Substitutions in a minibinder against an actinomycete NUDIX hydrolase

The starting design was a 70-residue minibinder. In the model, its first strand lay between target strands, making backbone hydrogen bonds on both sides, while a strand near its C-terminus paired with another stretch of the target, a NUDIX hydrolase from Actinomycetes. All structures and binding effects here were computed from modelled interfaces, and none was measured.

Target sequence: MLMIHKTDNDRWALPGGGHEPGESIGDTVVREVKEETGYDVEVETITGTYTNPHHVMAYDDGEVRQQFSIAFRARLVGGDKRTSSESDVVEWLTRAQIEALNLHPSMRLRLDHALQDTGRPFIG

Starting binder: MKIYAYVELPIFINYDEERDEFYVGFRREKPRLLTDEQLERLVRFLARRNGGASAEDYPVDIERVSASSR

Predicted starting complex, target first:
């Protein structure tokens, strides 16, 4: 499983980020994977939607958000692994290495669904 | 080889003072800044909306996030 380690919060995560004007959601996946990992991908499918009503994100400037994440499976088609200003480690971790990580429960849920890869998207 | 990734879409939680209610939107509205007291009100609101009698009946995970990490 390709994982990144974030410099600003010392946490491991899947590659990803925010949607930007002028791109489709598939374009966002390709852009974020390239920026954070150096890999080129082709998006294959949605693996789940995540809008957990028990999870609220409260920013220190007073902004409050509900989670709205969409997860994807993509096929590696090129590029070379590299770090970025936002990710200081990019590594292919084994299942055992992932189990040892201290992850936010929201990230672990998305990872667990990716590792299962049932072909049926999670609707949450 | 497969790569798994995610996209985050911002859904803002806003407060309507006149109705004393919270709602979601895709844009920030004024005032959008919630005090700690209003966050506690939010937790109670979510509990009531989901059939709980109190925050203890419907636990809410409040993830504290640095604005600089957006």
């Amino acid at each position: 499983m390709l994982m990144i380690h974030k410099t600003d919060n010392d946490r491991w995560a899947l590659p990803g980020g925010g949607h930007e004007p002028g791109e489709s959601i598939g374009d966002t996946v390709v852009r974020e994977v390239k920026e954070e990992t150096g890999y080129d991908v082709e998006v294959e499918t949605i693996t789940g939607t995540y809008t957990n009503p028990h999870h609220v994100m409260a920013y220190d400037d007073g902004e409050v958000r509900q989670q709205f994440s969409i997860a994807f499976r993509a096929r590696l088609v090129g590029g070379d692994k590299r770090t970025s200003s936002e990710s200081d480690v990019v590594e292919w971790l084994t299942r055992a290495q992932i189990e040892a990580l201290n992850l936010h429960p929201s990230m672990r849920l998305r990872l667990d669904h990716a590792l299962q890869d049932t072909g049926r998207p999670f609707i949450g | 080889m497969k790569i798994y990734a995610y996209v985050e879409l911002p859904i803002f939680i806003n407060y309507d003072e006149e109705r004393d209610e919270f709602y979601v939107g895709f844009r920030r509205e004024k005032p959008r800044l919630l005090t700690d007291e209003q966050l506690e009100r939010l937790v109670r609101f979510l509990a009531r909306r989901n059939g709980g009698a109190s925050a203890e009946d419907y636990p809410v995970d409040i993830e504290r996030v640095s604005a600089s990490s957006r």

Each candidate was made from, and compared with, the best design so far, called the reference. Substitutions always refer to the binder.

The first candidate combined Y6N and E8L in the first strand. Y6 had packed against target L14, P15, G16 and M107, and E8 had hydrogen-bonded to target S69. Introducing the pair left predicted affinity essentially unchanged. Those contacts disappeared and N6 met target R110, but both positions kept their backbone hydrogen bonds, which may have mattered more.

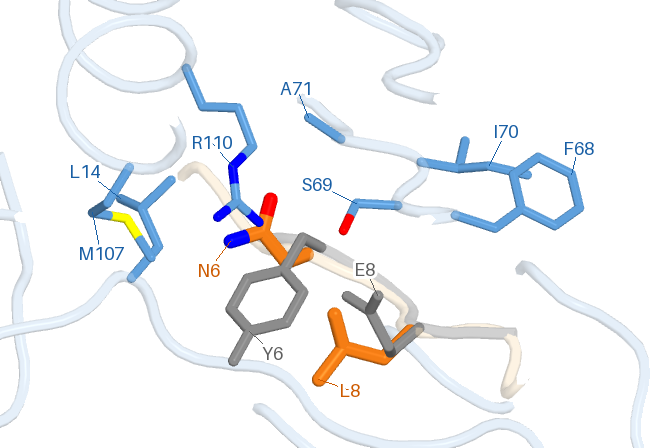
Y6N and E8L near target L14, S69, M107 and R110, with old side chains gray, new ones orange and target residues blue. Only one of the repeated predictions is pictured each time, with dashes for its possible hydrogen bonds; a bond that most other predictions lack is treated as absent in the text.

Y6N was next paired with S66A, at a loop serine that grazed target Y59 and D60. The modelled interaction was unaffected. N6 touched target L14 and R110 while A66 stayed peripheral, again suggesting that the ring at position 6 was dispensable.

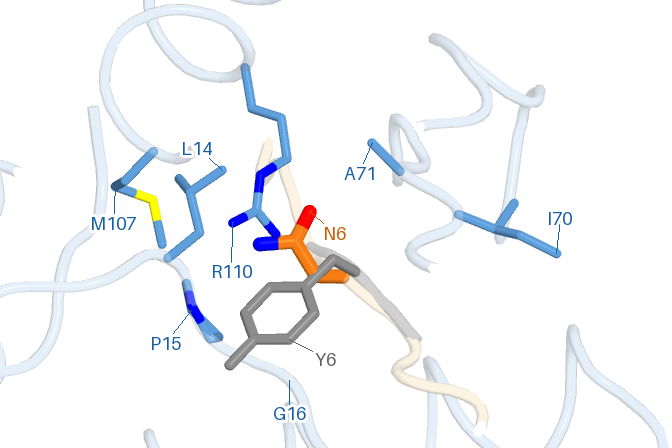
Y6N near target L14, P15, M107 and R110.

E8Q and S69D altered the glutamate bonded to target S69 and a tail serine barely reaching target D8. Applied to the reference, they were predicted to favor binding, and both were carried forward. Q8 kept the hydrogen bond and added one to the backbone of target F68, something an amide can donate and a carboxylate cannot. That seems the likelier source of the gain, since D69 sat near the like-charged target D8.

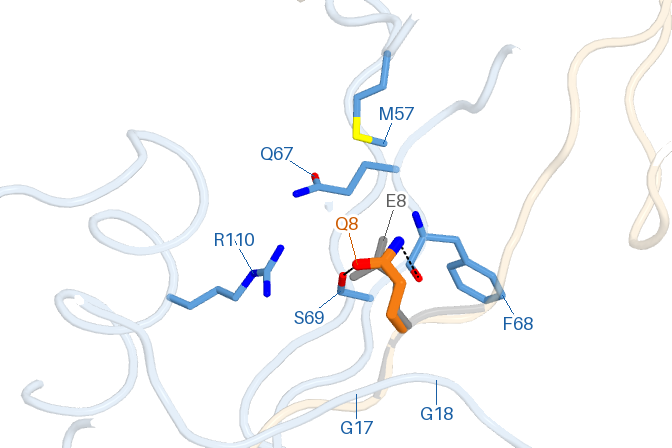
E8Q near target Q67, F68 and S69.

K2D, I13G and A67W came together. Binder K2 had rested on target R73, I13 on target V56 and V64 through Q66, and A67 on target D61. With these substitutions, predicted binding weakened. D2 approached the acidic target E44 and D117, G13 lost all side-chain packing, and W67 lost the backbone hydrogen bond to target D60. Any of these could have contributed.

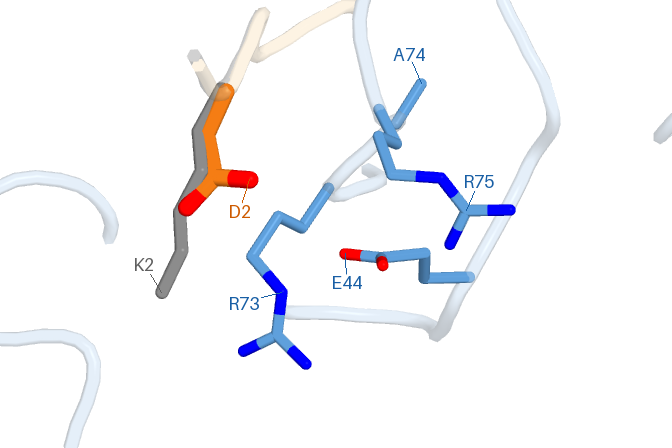
K2D near target E44 and R73.

Y6L, Q8M and Y58L replaced the tyrosine over target P15, the hydrogen-bonding glutamine, and a loop tyrosine against target P53 and H54. With them in place, computed binding fell. L6 still found packing, but M8 could not make the amide's hydrogen bonds, and L58 touched only target H54. Those losses were plausible causes.

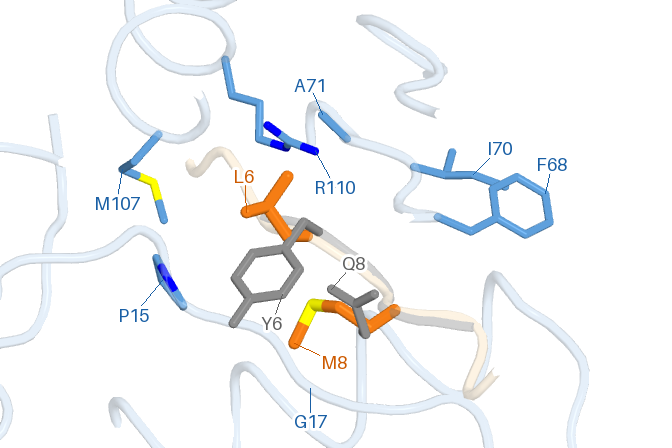
Y6L and Q8M near target P15, G17, F68 and M107.

The next candidate carried I11F, L42M and A67Y. I11 had packed on target Q66 and F68, the helical L42 on target V56, and A67 on target D61. Introducing them decreased predicted affinity. F11 lost target F68 and M42 shifted to target V64, while Y67 kept alanine's contacts. The larger side chains may have fitted less well, though none could be singled out.

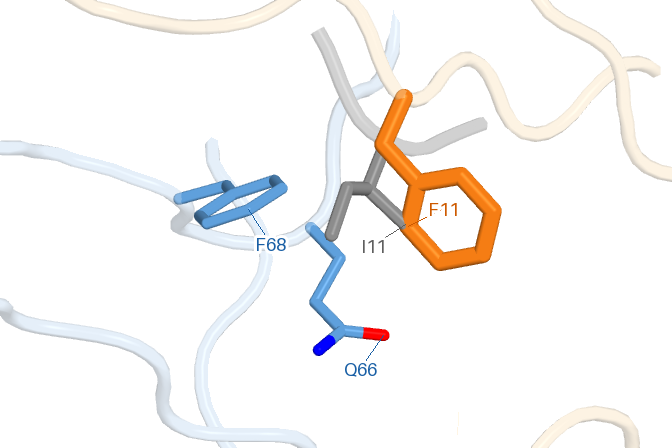
I11F near target Q66 and F68.

I3M and Y58T changed an isoleucine nestled among target L2, V33, Y39, V41, L76 and W92, and the tyrosine on target P53 and H54. The modelled interaction suffered. M3 kept all those neighbors except V33, whereas T58, like leucine before it, lost target P53, hinting that this site preferred a ring.

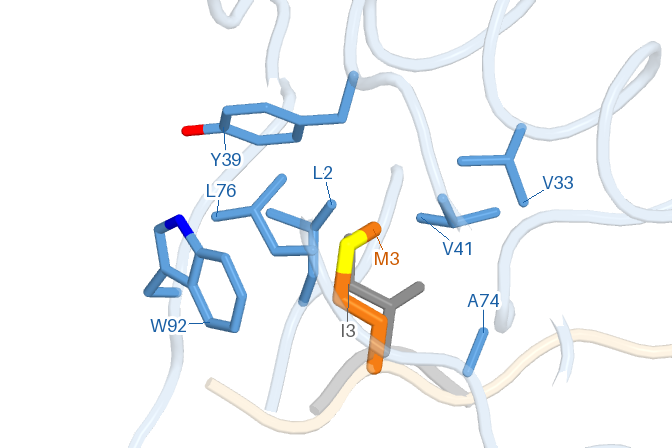
I3M among target L2, V33, V41, L76 and W92.

I13Y and L39M replaced the isoleucine on target V56 and V64 through Q66 and a helical leucine on target A58. Together they were binding-neutral in the prediction. Y13 gave up target V56 but hydrogen-bonded to target Q66, perhaps offsetting M39's lack of steady contact.

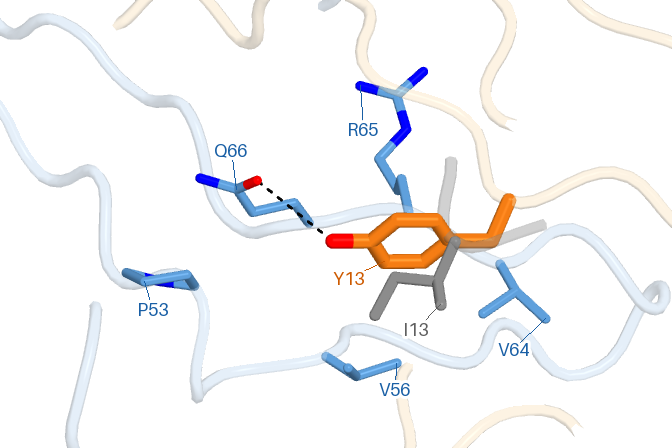
I13Y near target V56, V64, R65 and Q66.

I3S and L42S put small polar residues in place of the nestled isoleucine and the leucine on target V56. Predicted binding held steady. S3 retained only its backbone pairing with target A74, and S42 hardly reached the target. The contacts did not explain why so much packing could be spared.

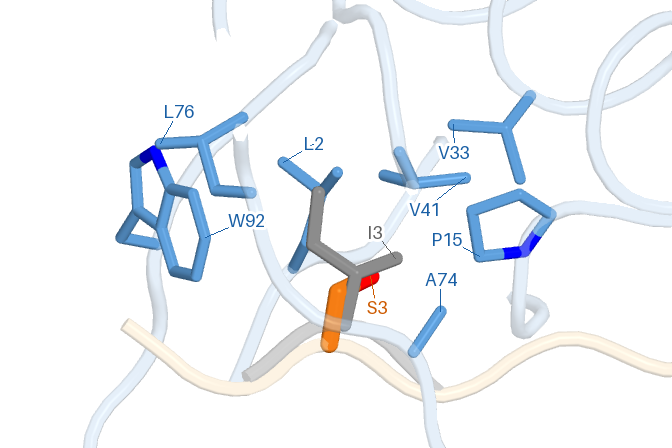
I3S near target L2, V33, A74, L76 and W92.

S66Q and R70F altered the peripheral serine and the terminal arginine, which had packed on target Y59 and formed salt bridges with target D61 and E63. With both in place, computed binding fell. Q66 of the binder gained packing on target D60, but F70 had no lasting contact. Losing a positive charge beside that acidic patch was the likely cost.

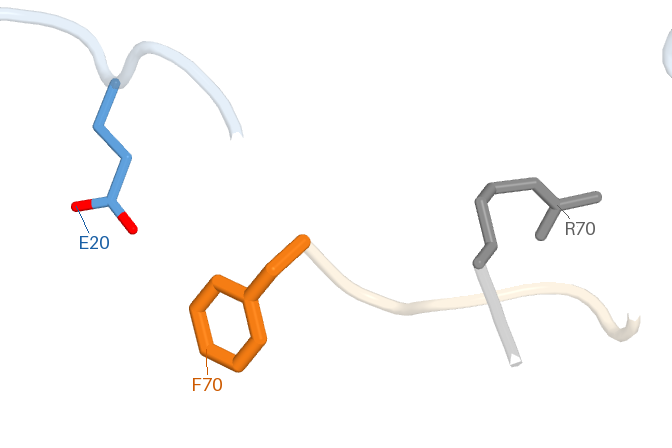
R70F near target E20, with the old binder laid onto the new pose.

L9I and Y58F changed a strand leucine touching target H19, I25 and F68 and the tyrosine that packed on target P53 and hydrogen-bonded to target H54. Introducing them increased predicted affinity, and this candidate became the reference. I9 packed on target F68, and F58 kept both neighbors without the hydrogen bond. The hydroxyl thus seemed unnecessary, and isoleucine's branching suits strands, but the contacts showed no clear source for the gain.

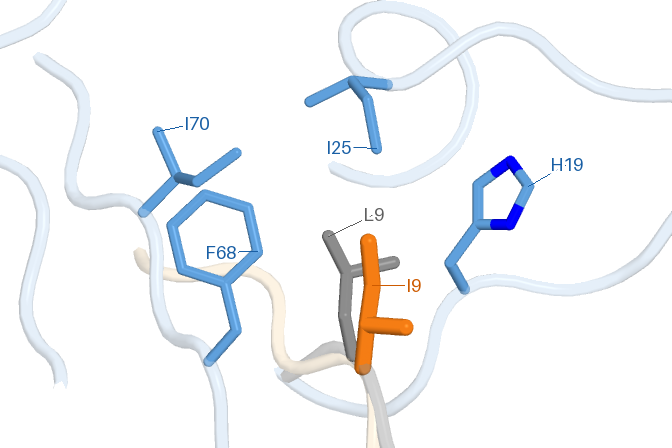
L9I near target H19, I25, F68 and I70.

L42V, D61E and S66E followed. L42 and S66 were by then at the interface's fringe, and binder D61 paired through its backbone with target H54 and V56. The modelled interaction benefited, and all three were kept. Contacts were nearly identical afterward, leaving the improvement unexplained.

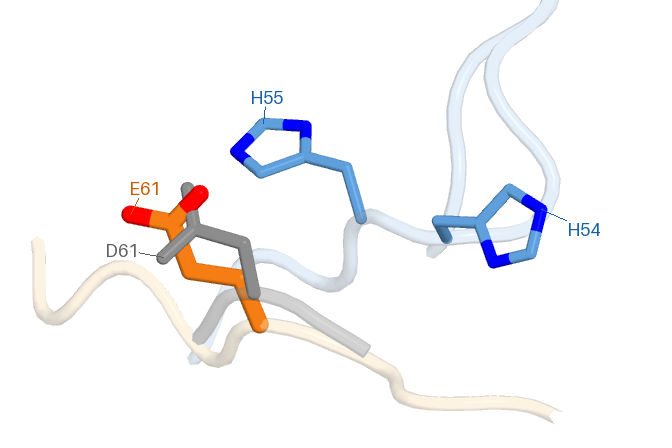
D61E near target H54 and H55.

Y6F and R70A removed the hydroxyl from the tyrosine near target M107 and R110 and truncated the arginine bridging target D61 and E63. They were predicted to disfavor binding. F6 kept its packing except with target R110, while A70 lost the salt bridges. Because position 6 had tolerated asparagine, the missing arginine was the stronger suspect.

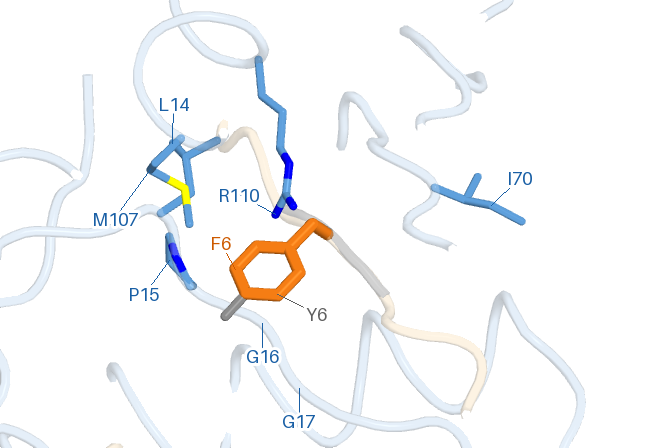
Y6F near target L14, P15, M107 and R110.

K2E reversed the charge of a lysine now salt-bridged to target E44 and close to target R73, while A53K changed a loop alanine without steady target contact. Predicted binding stayed about the same. E2 sat near the like-charged target E44 but no longer repelled R73, so the effects may have cancelled. K53 remained uninvolved.

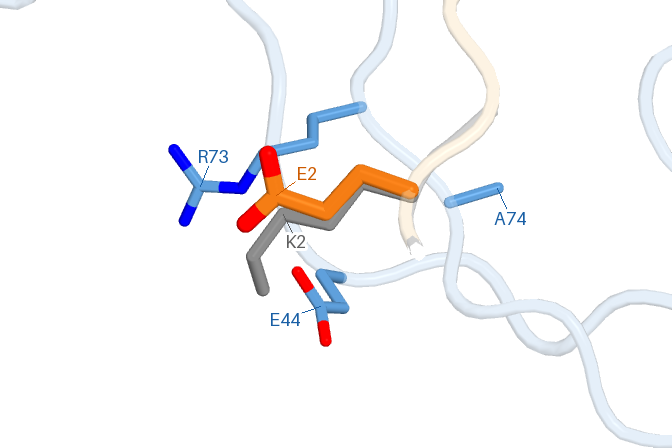
K2E near target E44 and R73.

P31Y and F58V replaced a loop proline on target G62 and the ring on target P53 and H54. With them in place, computed binding fell sharply. Y31 added contact with target E63, but V58 lost target P53, as the other nonaromatic replacements had. Removing the proline may also have loosened its loop, so the drop could not be assigned to position 58 alone.

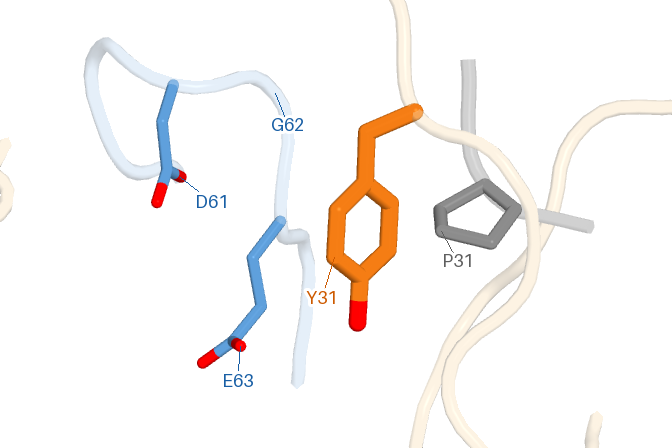
P31Y near target D61, G62 and E63.

L46T and A67I changed a helical leucine on target Q66 and the alanine whose backbone bonded to target D60. Introducing them lowered predicted affinity. T46 only grazed the target, and I67 packed on target D60 and D61 but lost the hydrogen bond. Every enlargement of A67 had accompanied a decline, suggesting a preference for a small residue, though it was never changed alone.

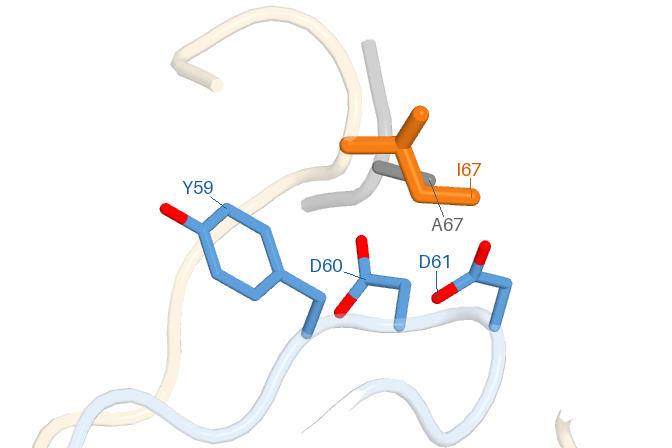
A67I near target Y59, D60 and D61, with the old binder laid onto the new pose.

K2E was also combined with Y4F and F12Y. K2 had bridged to target E44, Y4 had packed on target M1, T47, R73 and A114, and F12 on target E63 and R65. The modelled interaction was little affected, and the reference stood. E2 drifted almost out of contact, F4 added target L14 and L115, and Y12 kept the same neighbors. Extra nonpolar packing may have balanced the lost salt bridge.

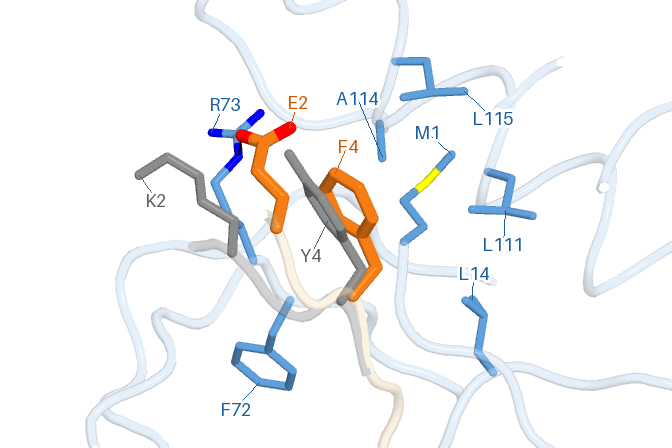
Y4F and K2E near target M1, L14, R73, A114 and L115.

The best design carried E8Q, L9I, L42V, Y58F, D61E, S66E and S69D. It was predicted to bind far better than the start, with a confidently modelled interface in which Q8 now hydrogen-bonded to target Q67.

Final binder: MKIYAYVQIPIFINYDEERDEFYVGFRREKPRLLTDEQLERVVRFLARRNGGASAEDFPVEIERVEASDR

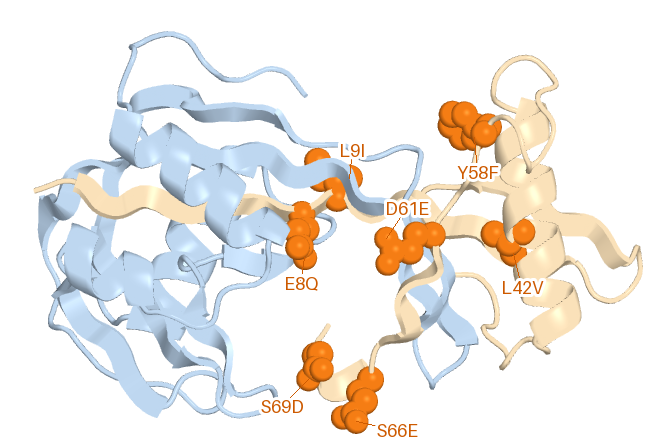
The final complex, with the target pale blue, the binder pale orange and side chains that differ from the start as orange spheres.

For this target, the predictions favor backbone pairing along binder positions 1 to 13 and 61 to 65. On that framework they favor a hydrogen-bonding amide at 8, isoleucine at 9 against target F68, an aromatic ring at 58 against target P53 and H54, a small residue at 67, and arginine at 70 beside target D61 and E63. Side chains at 2, 3 and 6 appeared more forgiving, despite their contacts. The predictions argue against nonaromatic residues at 58, bulk at 67 and loss of the terminal arginine, and more tentatively against disturbing binder I11, P31 or L46 or stripping the side chain from 13. Because substitutions always came in groups, each preference remains an inference.